Q: The target is pyridoxamine 5'-phosphate oxidase from Parvibaculaceae.

Target sequence: MTDTTISDRQDGSEPDKAAGQPDYYSQLDAAENMAWDMLEKGAASAKQAFHTPVLATVTADGAPQARTIVMREADRDTLMLRGNTDQRAPKAHQIANDSRVQLLFYDASAKVQIRVTAHADLITQGATRTEAWATSMPGSKVCYLAQGAPGTDQDAPTSGLPDYADQGQRVAPDKLEAGMKNFAVIRFSVEAIDWLYLDSNGHRRAQFDYVSNKKSWVIP

Starting minibinder: MKLTSKILKKAADNSVNDPLDYGDDEKSLDELFDELIEFFGGKESVKEKYEDWKAQFIALYEKKKAAR

The two are predicted to dock like this:
């Protein structure tokens, strides 16, 4: 095969360090597609690093707080991500007060970090919340039976669960439903993605701003 | 709320994503399906369509598991 593809790139693509690299190393659309592919796979499988991102929120006093959440949906066509939460948790109150959030994803195998800037909505009723509950696995519902809000002080180690739900016991479906009142959906409206690829031949970083419709390479 | 094909597919997808490996050592897909439909009123809510809904759930689960 001849090197005719290299001559096609002499107008500024700079392919000399991109040789032998994946397409997302030097092609902006490929980086964007890879970012959404990883987000969607993360939502679809507990085995993916992107299943458990860090969610950063802002307290009423303007301080940052962060914790791991479970990613449940990602939809590139609607620019949406979804997680669930106990509506009694501090993050739920923080989102209700200031909807500006960031999600941080990292995959050590792929050497990719993604930061998602988003607007978060807490959904505590209606079809979206009810369908999310109805399609949740029984084991995933157990934490909503906790007898106090996440983060409540205790004098001794505890799960916070009632005796019938503690220690990994199977909980009858009718008892699981008592937790639904504490269950909420967090819907993330994606505003921007910051994509970082770590490579020994030179890192790559791109920003995809969906509010301004600007997509660009940036310095790592 | 009424069981639909959309809800069934979401439940099947979530089952494959669960850390438990349904259909093998820890919990049968039949048992899981029975637990999931309790939200919709159990077997009575689907009546004569119960076997059809269950077969669809299992098929969706197996299709999704094979694709991962």
């Amino acid at each position: 095969m001849t090197d005719t593809t290299i001559s096609d790139r002499q107008d500024g693509s700079e392919p000399d360090k991109a040789a032998g690299q994946p397409d997302y190393y030097s092609q902006l659309d490929a980086a964007e597609n890879m970012a959404w592919d990883m987000l969607e796979k993360g939502a679809a499988s507990a085995k993916q690093a992107f299943h458990t991102p860090v969610l950063a929120t802002v307290t009423a006093d303007g301080a940052p707080q962060a914790r791991t959440i479970v990613m449940r949906e990602a939809d590139r066509d609607t620019l949406m991500l979804r997680g669930n939460t106990d509506q009694r948790a501090p993050k739920a109150h923080q989102i209700a007060n200031d909807s500006r959030v960031q999600l941080l994803f990292y995959d050590a195998s792929a050497k990719v970090q993604i930061r998602v800037t988003a607007h978060a909505d807490l959904i505590t009723q209606g079809a979206t919340r009810t369908e999310a509950w109805a399609t949740s696995m029984p084991g995933s519902k157990v934490c909503y039976l906790a007898q106090g809000a996440p983060g409540t002080d205790q004098d001794a180690p505890t799960s916070g669960l009632p005796d019938y739900a503690d220690q990994g016991q199977r909980v009858a479906p009718d008892k699981l439903e008592a937790g639904m009142k504490n269950f909420a959906v967090i819907r993330f409206s994606v505003e921007a993605i910051d994509w970082l690829y770590l490579d020994s031949n030179g890192h790559r970083r791109a920003q995809f701003d969906y509010v301004s419709n600007k997509k660009s390479w940036v310095i790592p | 709320m009424k069981l639909t094909s959309k809800i069934l597919k979401k439940a099947a997808d979530n089952s494959v994503n669960d850390p438990l490996d349904y259909g093998d050592d820890e919990k049968s897909l039949d048992e899981l399906f029975d637990e999931l439909i309790e939200f919709f009123g159990g077997k009575e809510s689907v009546k004569e369509k119960y076997e059809d809904w269950k077969a669809q759930f299992i098929a969706l689960y197996e299709k999704k598991k094979a694709a991962r």

All structures and outcomes here are computed predictions, with no measurement behind them.

What happens with the binder substitutions M1->A and D18->T?

A: M1 rests on target T130 and E131, and D18 on target M137. The mutant ranks worse, so the starting design remains the parent sequence. It has no reliably predicted placement, leaving no contacts to explain why.

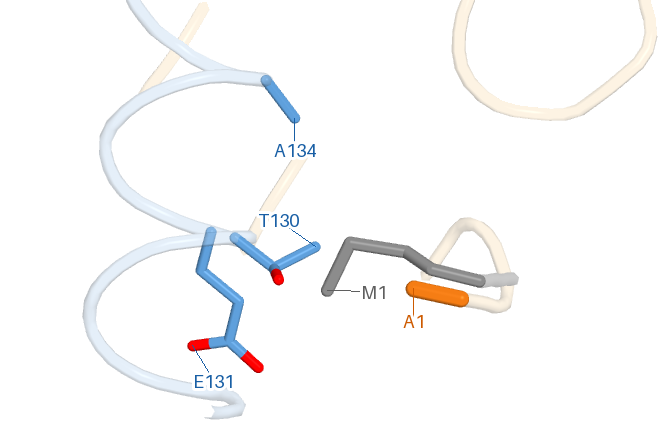
M1->A near target T130, E131 and A134, with the old side chain gray, the new one orange and target residues blue. These views use one predicted model apiece and draw its polar contacts as dashes; only those that persist from model to model count as bonds in the text.

Q: What about N17->F, E35->W and K64->V in the binder's helices?

A: N17 hydrogen-bonds to the target backbone at A44 and S45, and K64 grazes A44. E35 touches target P138 and P173 and forms a salt bridge with R170. This mutant also ranks worse. Losing polar contacts may matter, but its placement is too uncertain to tell.

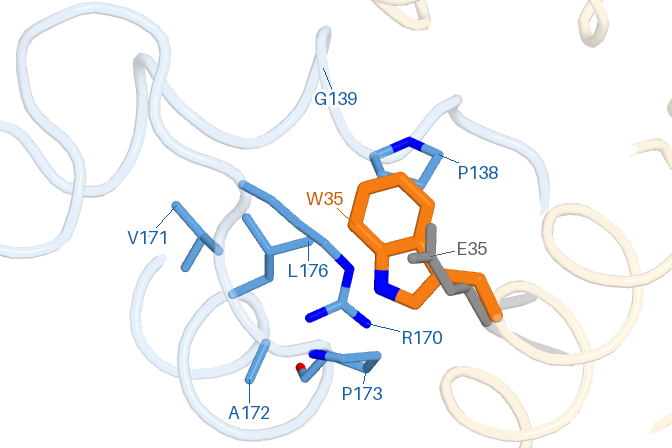
E35->W laid onto the parent's pose, near target P138, R170 and P173.

Q: And D18->E, K27->Y and F39->Y?

A: In the binder's loop, D18 touches target M137 and K27 has no lasting partner. F39, in helix 2, lies against target T130, W133, A134, E177 and M180. The mutant ranks far better and becomes the parent sequence.

The binder shifts. E18 forms a salt bridge with target R72 and hydrogen-bonds to S140 and the M137 backbone. Y27 lies on target P138 and R170 and bonds to the V171 backbone, while Y39 hydrogen-bonds to target W133 and E177. Glutamate's longer reach and tyrosine's combination of ring and hydroxyl probably help, though no substitution can be credited alone.

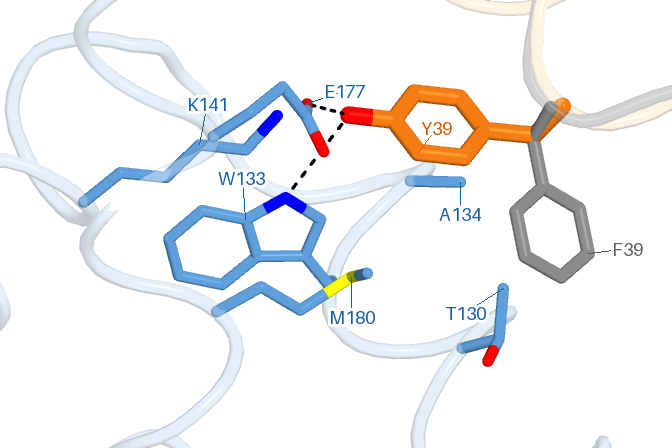
F39->Y near target W133, A134 and E177, with the old binder laid onto the new pose.

Q: How do L20->K and R68->Q fare on that background?

A: Loop residue L20 touches target A46 and K47, and the binder's terminal R68 also sits against the positively charged K47. The pair ranks better, and both substitutions join the parent sequence. K20 now touches target M137, Q68 hydrogen-bonds to target S45, and binder Y22 gains contact with target V142 and L161, although Y27 loses its backbone bond. Relief of charge repulsion or a better-seated loop could be responsible.

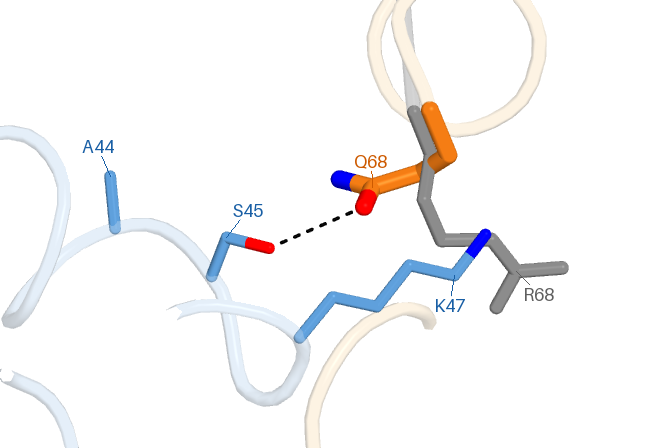
R68->Q beside target A44, S45 and K47.

Q: What do N17->D, Y22->W and L32->F do?

A: N17 bonds to the backbone of target A44. Y22 nestles among target G139, V142, L161, G168 and Q169, and L32, in helix 2, covers target M137 and P138. The result ranks worse. W22 keeps only G139 and G168, D17 merely brushes the target, and F32 meets target T135, S136 and M137. The larger indole may fit the tyrosine's site poorly.

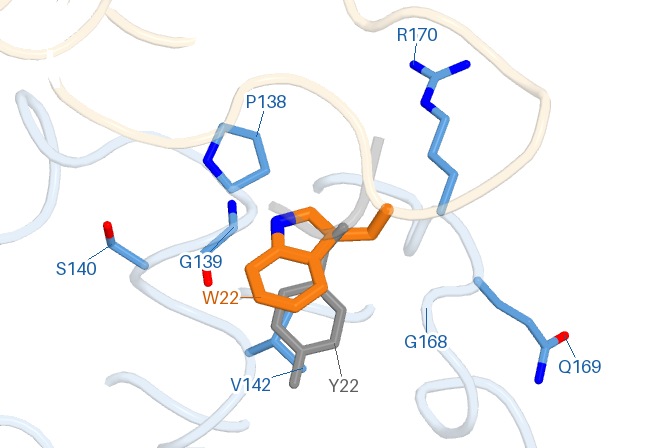
Y22->W near target G139, V142 and G168.

Q: And P19->M with Y22->F?

A: Loop residue P19 only grazes target S140, while Y22 occupies the site around target V142 and L161. This combination ranks worse than the parent sequence. M19 reaches target M137, but F22 has no stable contact, suggesting that the tyrosine hydroxyl helps seat the ring. Removing proline may also loosen the loop.

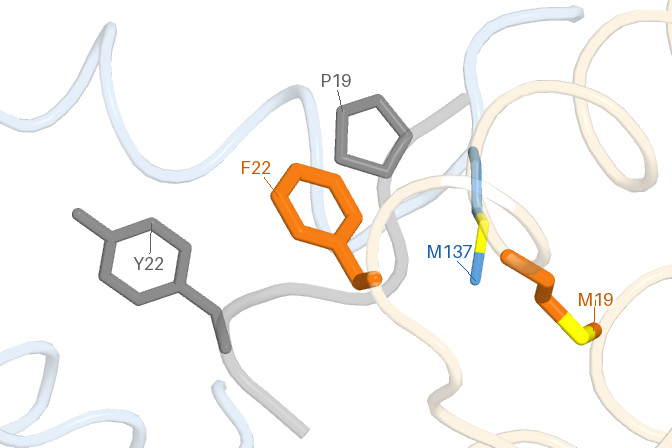
Y22->F and P19->M with target M137, the old binder laid onto the new pose.

Q: What comes of M1->G, D24->L and K64->R?

A: M1 touches target A127, T130 and E131. Loop residue D24 rests on target M137 and P138 and bonds to the G139 backbone; K64 bonds to the backbone of target A44. Together the substitutions rank far worse. R64 preserves its bond, but G1 and L24 disengage and binder Y22 loses packing. Leucine's side chain cannot hydrogen-bond, which may unseat the loop.

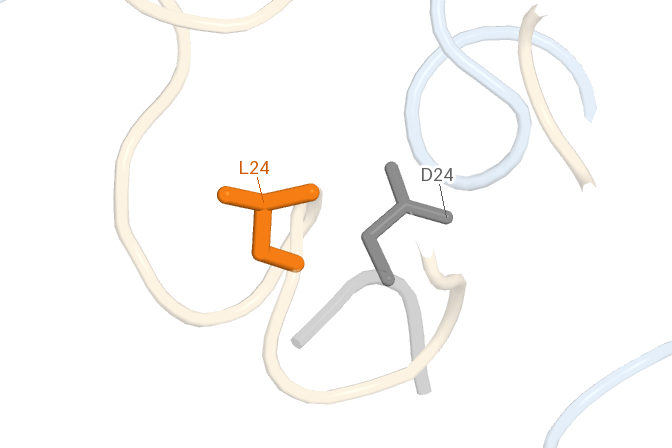
D24->L, with the old binder laid onto the new pose and no target residue close enough to draw.

Q: Suppose Y22->F comes with N17->L?

A: N17 supplies the bond to target A44, and Y22 the packing around target V142. That mutant ranks far worse. Neither replacement holds a contact, and binder E18 loses its hydrogen bonds to target M137 and S140. F22 disengages even with P19 intact, again hinting at a role for the hydroxyl.

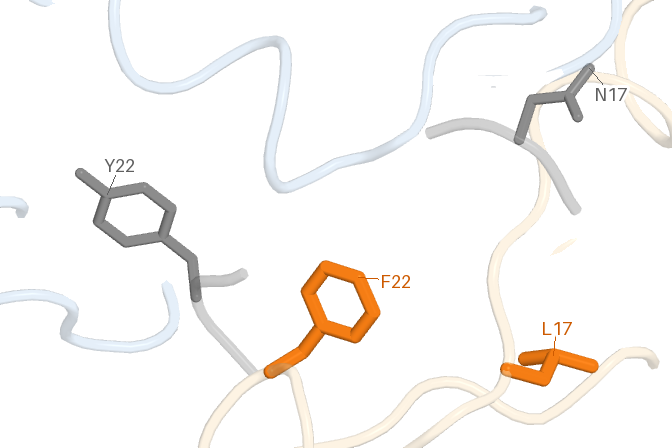
Y22->F and N17->L, with the old binder laid onto the new pose and no target residue within drawing range.

Q: How about N17->I, E18->S and Q68->T?

A: N17 bonds to target A44, E18 to target R72, M137 and S140, and Q68 to target S45. The ranking is far worse. I17 leans on target A44 and S45, S18 only touches M137, and T68 skims target K47. Serine is uncharged and probably too short to replace the glutamate, though hydrogen bonds disappear at the other positions too.

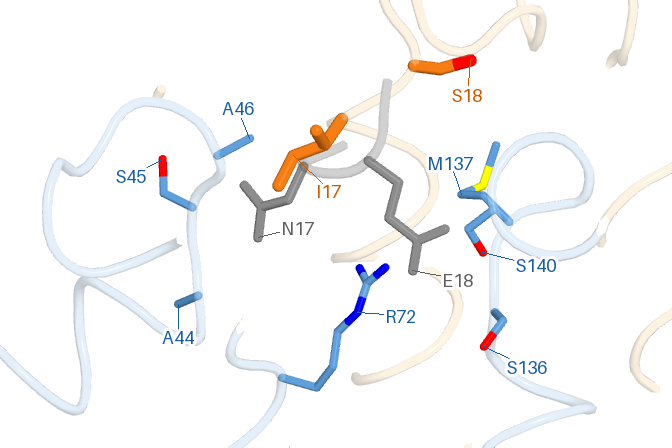
N17->I and E18->S near target A44, R72, M137 and S140.

Q: What about N17->E with E31->S?

A: N17 has its bond to target A44, while E31, in helix 2, scarcely reaches target R170. This one ranks worse. E17 bonds to the backbone of target A46 instead, S31 has no steady partner, and binder Y22 and D24 lose some packing. The longer side chain at 17 may nudge the adjoining loop.

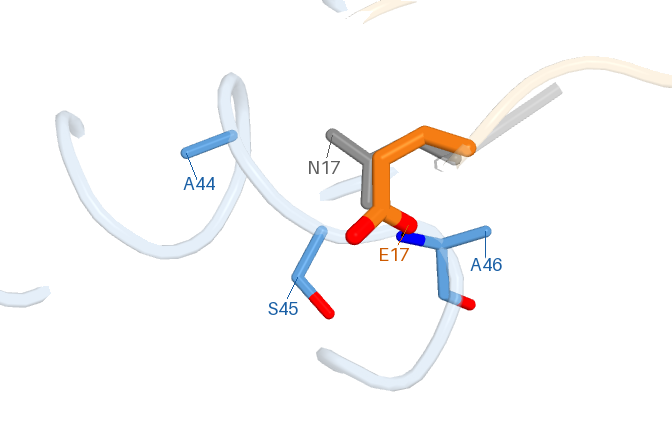
N17->E beside target A44, S45 and A46.

Q: In helix 2, what follows from E31->Y, L32->I and Y39->I?

A: E31 grazes target R170, L32 covers target M137 and P138, and Y39 bonds to target W133 and E177. The mutant ranks far worse. Y31 adds packing and a bond to the backbone of target V171, and I32 keeps leucine's partners, but I39 touches only target T130 and M180. Losing the ring and hydrogen bonds at 39 plausibly outweighs the gains.

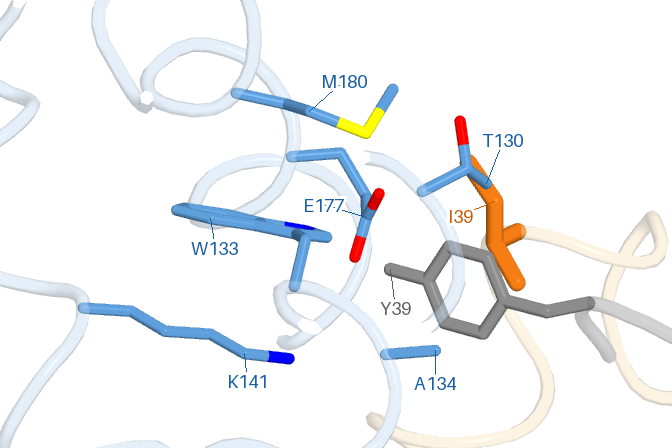
Y39->I among target T130, W133, E177 and M180.

Q: And Y27->F, E35->D and Q68->F?

A: Y27 lies on target P138 and R170, E35 touches target P173, and Q68 bonds to target S45. These rank far worse as well. Yet F27 keeps its partners and adds P173, D35 gains a salt bridge with target K141, and F68 meets target S45 and K47. Binder Y22, D24 and L36 lose some packing, but the contacts do not clearly explain so large a drop.

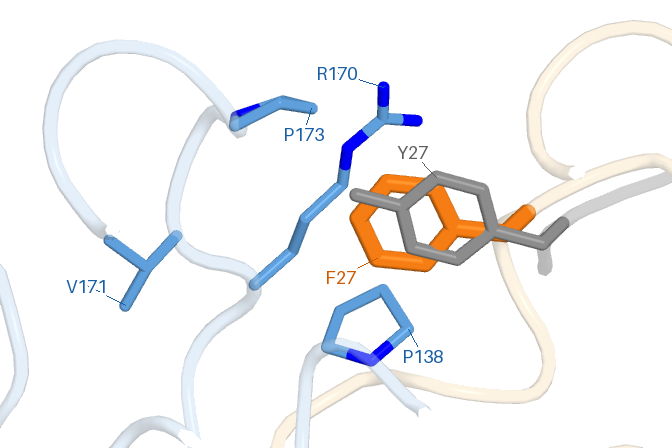
Y27->F near target P138, R170 and P173.

Q: Where do S5->P, D24->I and L36->F land?

A: S5, in helix 1, has no regular target partner. D24 bonds to target G139, and L36, in helix 2, rests on target A134 and T135. The mutant ranks worse. P5 and I24 make no lasting contact, and F36 hardly reaches leucine's partners. The missing aspartate bond may matter, and proline could disturb the helix.

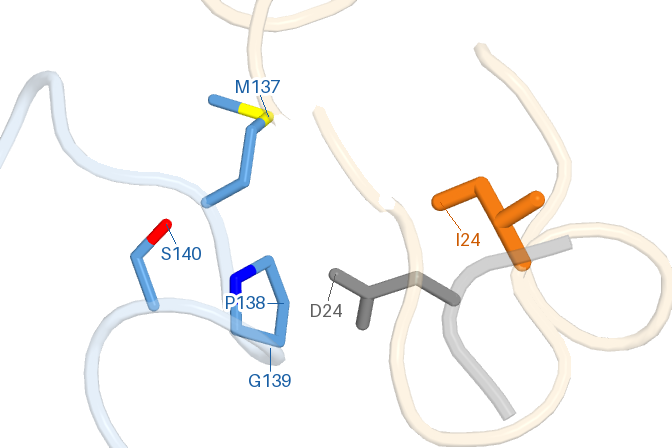
D24->I beside target M137, P138 and G139.

Q: What is the effect of E26->Q and K64->G?

A: Loop residue E26 brushes target R170, and K64, in helix 3, bonds to target A44. The pair ranks worse. Q26 settles against R170, but G64 loses contact, and binder E18 loses its hydrogen bonds to target M137 and S140. Glycine may both remove an anchor and weaken the helix.

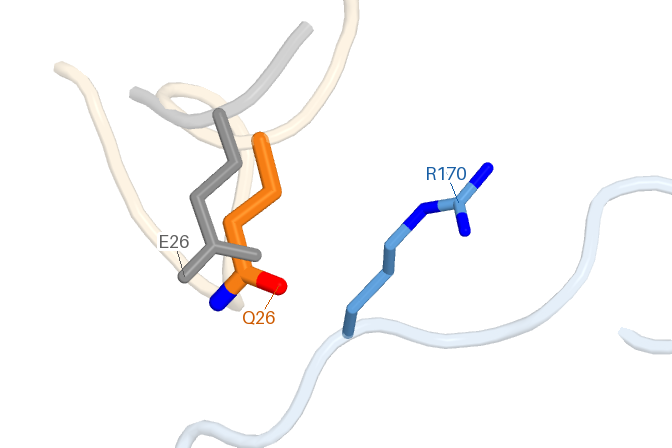
E26->Q next to target R170.

Q: How do N17->E, D24->N and Y39->I compare?

A: The original side chains all hydrogen-bond to the target: N17 to A44, D24 to G139, and Y39 to W133 and E177. Their replacements rank far worse. E17 just touches A44, I39 rests on target A134 and E177, and N24 disengages. Asparagine is about aspartate's size, so charge may matter at 24, although the accompanying substitutions cloud that inference.

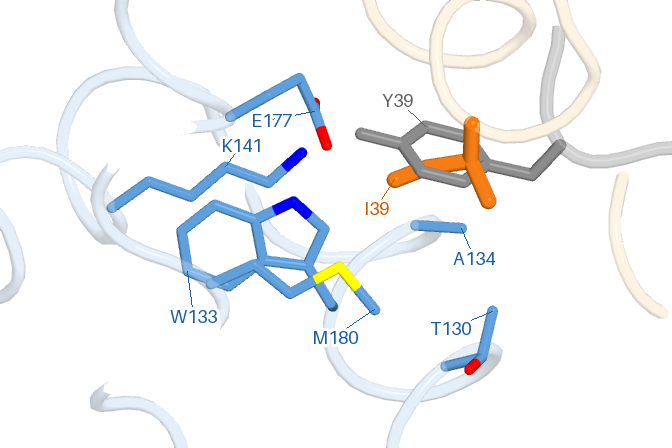
Y39->I near target W133, A134 and E177.

Q: What about N14->T, Y22->S and K64->S?

A: N14, in helix 1, bonds to the target backbone at T135, as K64 does at A44, and Y22 fills the site by target V142 and L161. The mutant ranks far worse. The binder shifts, with T14 touching target S136, S22 keeping only target G168, and S64 detached. Serine's hydroxyl seems no substitute for tyrosine's without the ring.

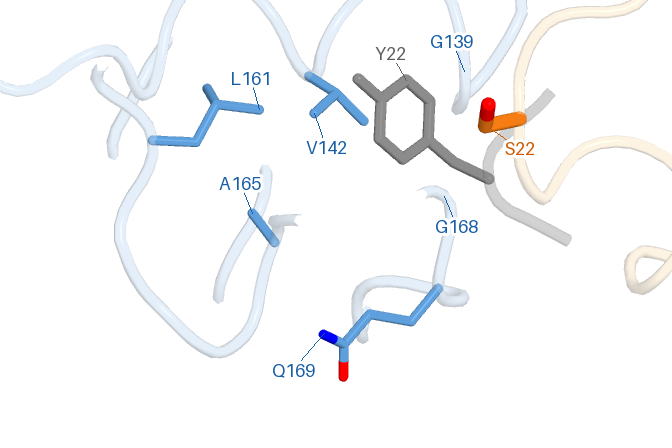
Y22->S among target V142, L161 and G168.

Q: And D24->L, E26->R and E31->Y?

A: D24 holds the target stretch from M137 to G139, while both glutamates lightly touch target R170. Against the parent sequence, this ranks far worse. The binder moves, L24 and R26 find no stable partners, and Y31 meets target P173. Binder E18 loses its salt bridge and hydrogen bonds. Losing the aspartate and placing a positive charge near R170 may both displace the loop.

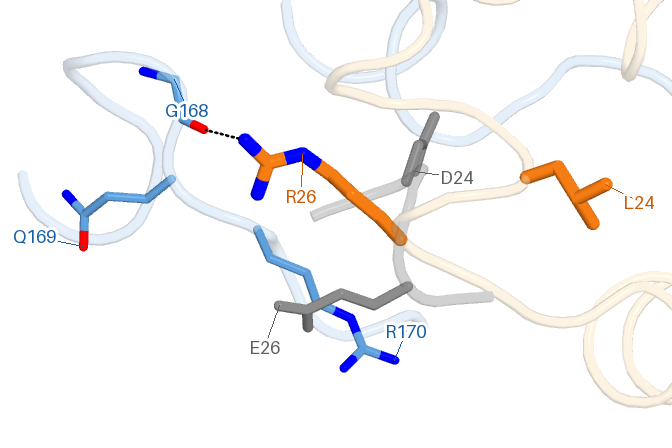
D24->L and E26->R with target G168, Q169 and R170, the old binder laid onto the new pose.

Q: Which design ranks best overall?

A: The one carrying D18->E, L20->K, K27->Y, F39->Y and R68->Q. It ranks far better than the start, and its interface is predicted with confidence.

Its sequence: MKLTSKILKKAADNSVNEPKDYGDDEYSLDELFDELIEYFGGKESVKEKYEDWKAQFIALYEKKKAAQ

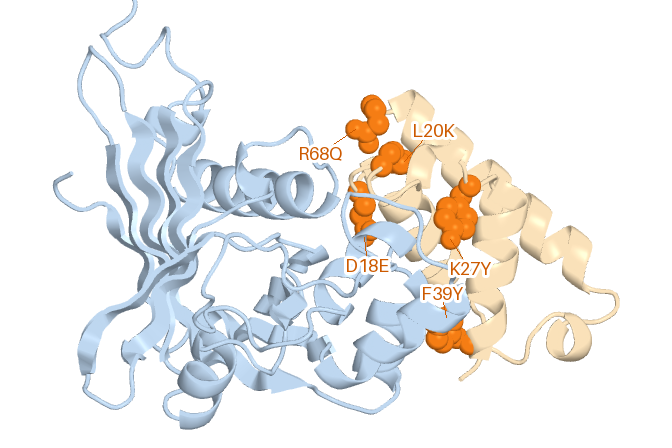
The whole final complex, with the target pale blue, the binder pale orange and side chains that differ from the start as orange spheres.

Q: What does this target want from a binder?

A: The predictions favor a loop fitted around target M137 to S140. That means binder E18 reaching target R72 and S140, D24 bonding to the target's G139 backbone, Y22 lying by target V142 and L161, and Y27 covering target P138 and R170. In helix 2, they favor leucines at 32 and 36 for packing and tyrosine at 39 for bonds to target W133 and E177. Polar side chains at binder 14, 17, 64 and 68 supply further hydrogen bonds.

They disfavor hydrophobic or neutral replacements for D24, other rings or serine at 22, isoleucine at 39, and possibly positive charge beside target K47. Because the substitutions come in groups, each preference remains an inference, and a new local contact often fails to improve the ranking when the loop loses contacts elsewhere.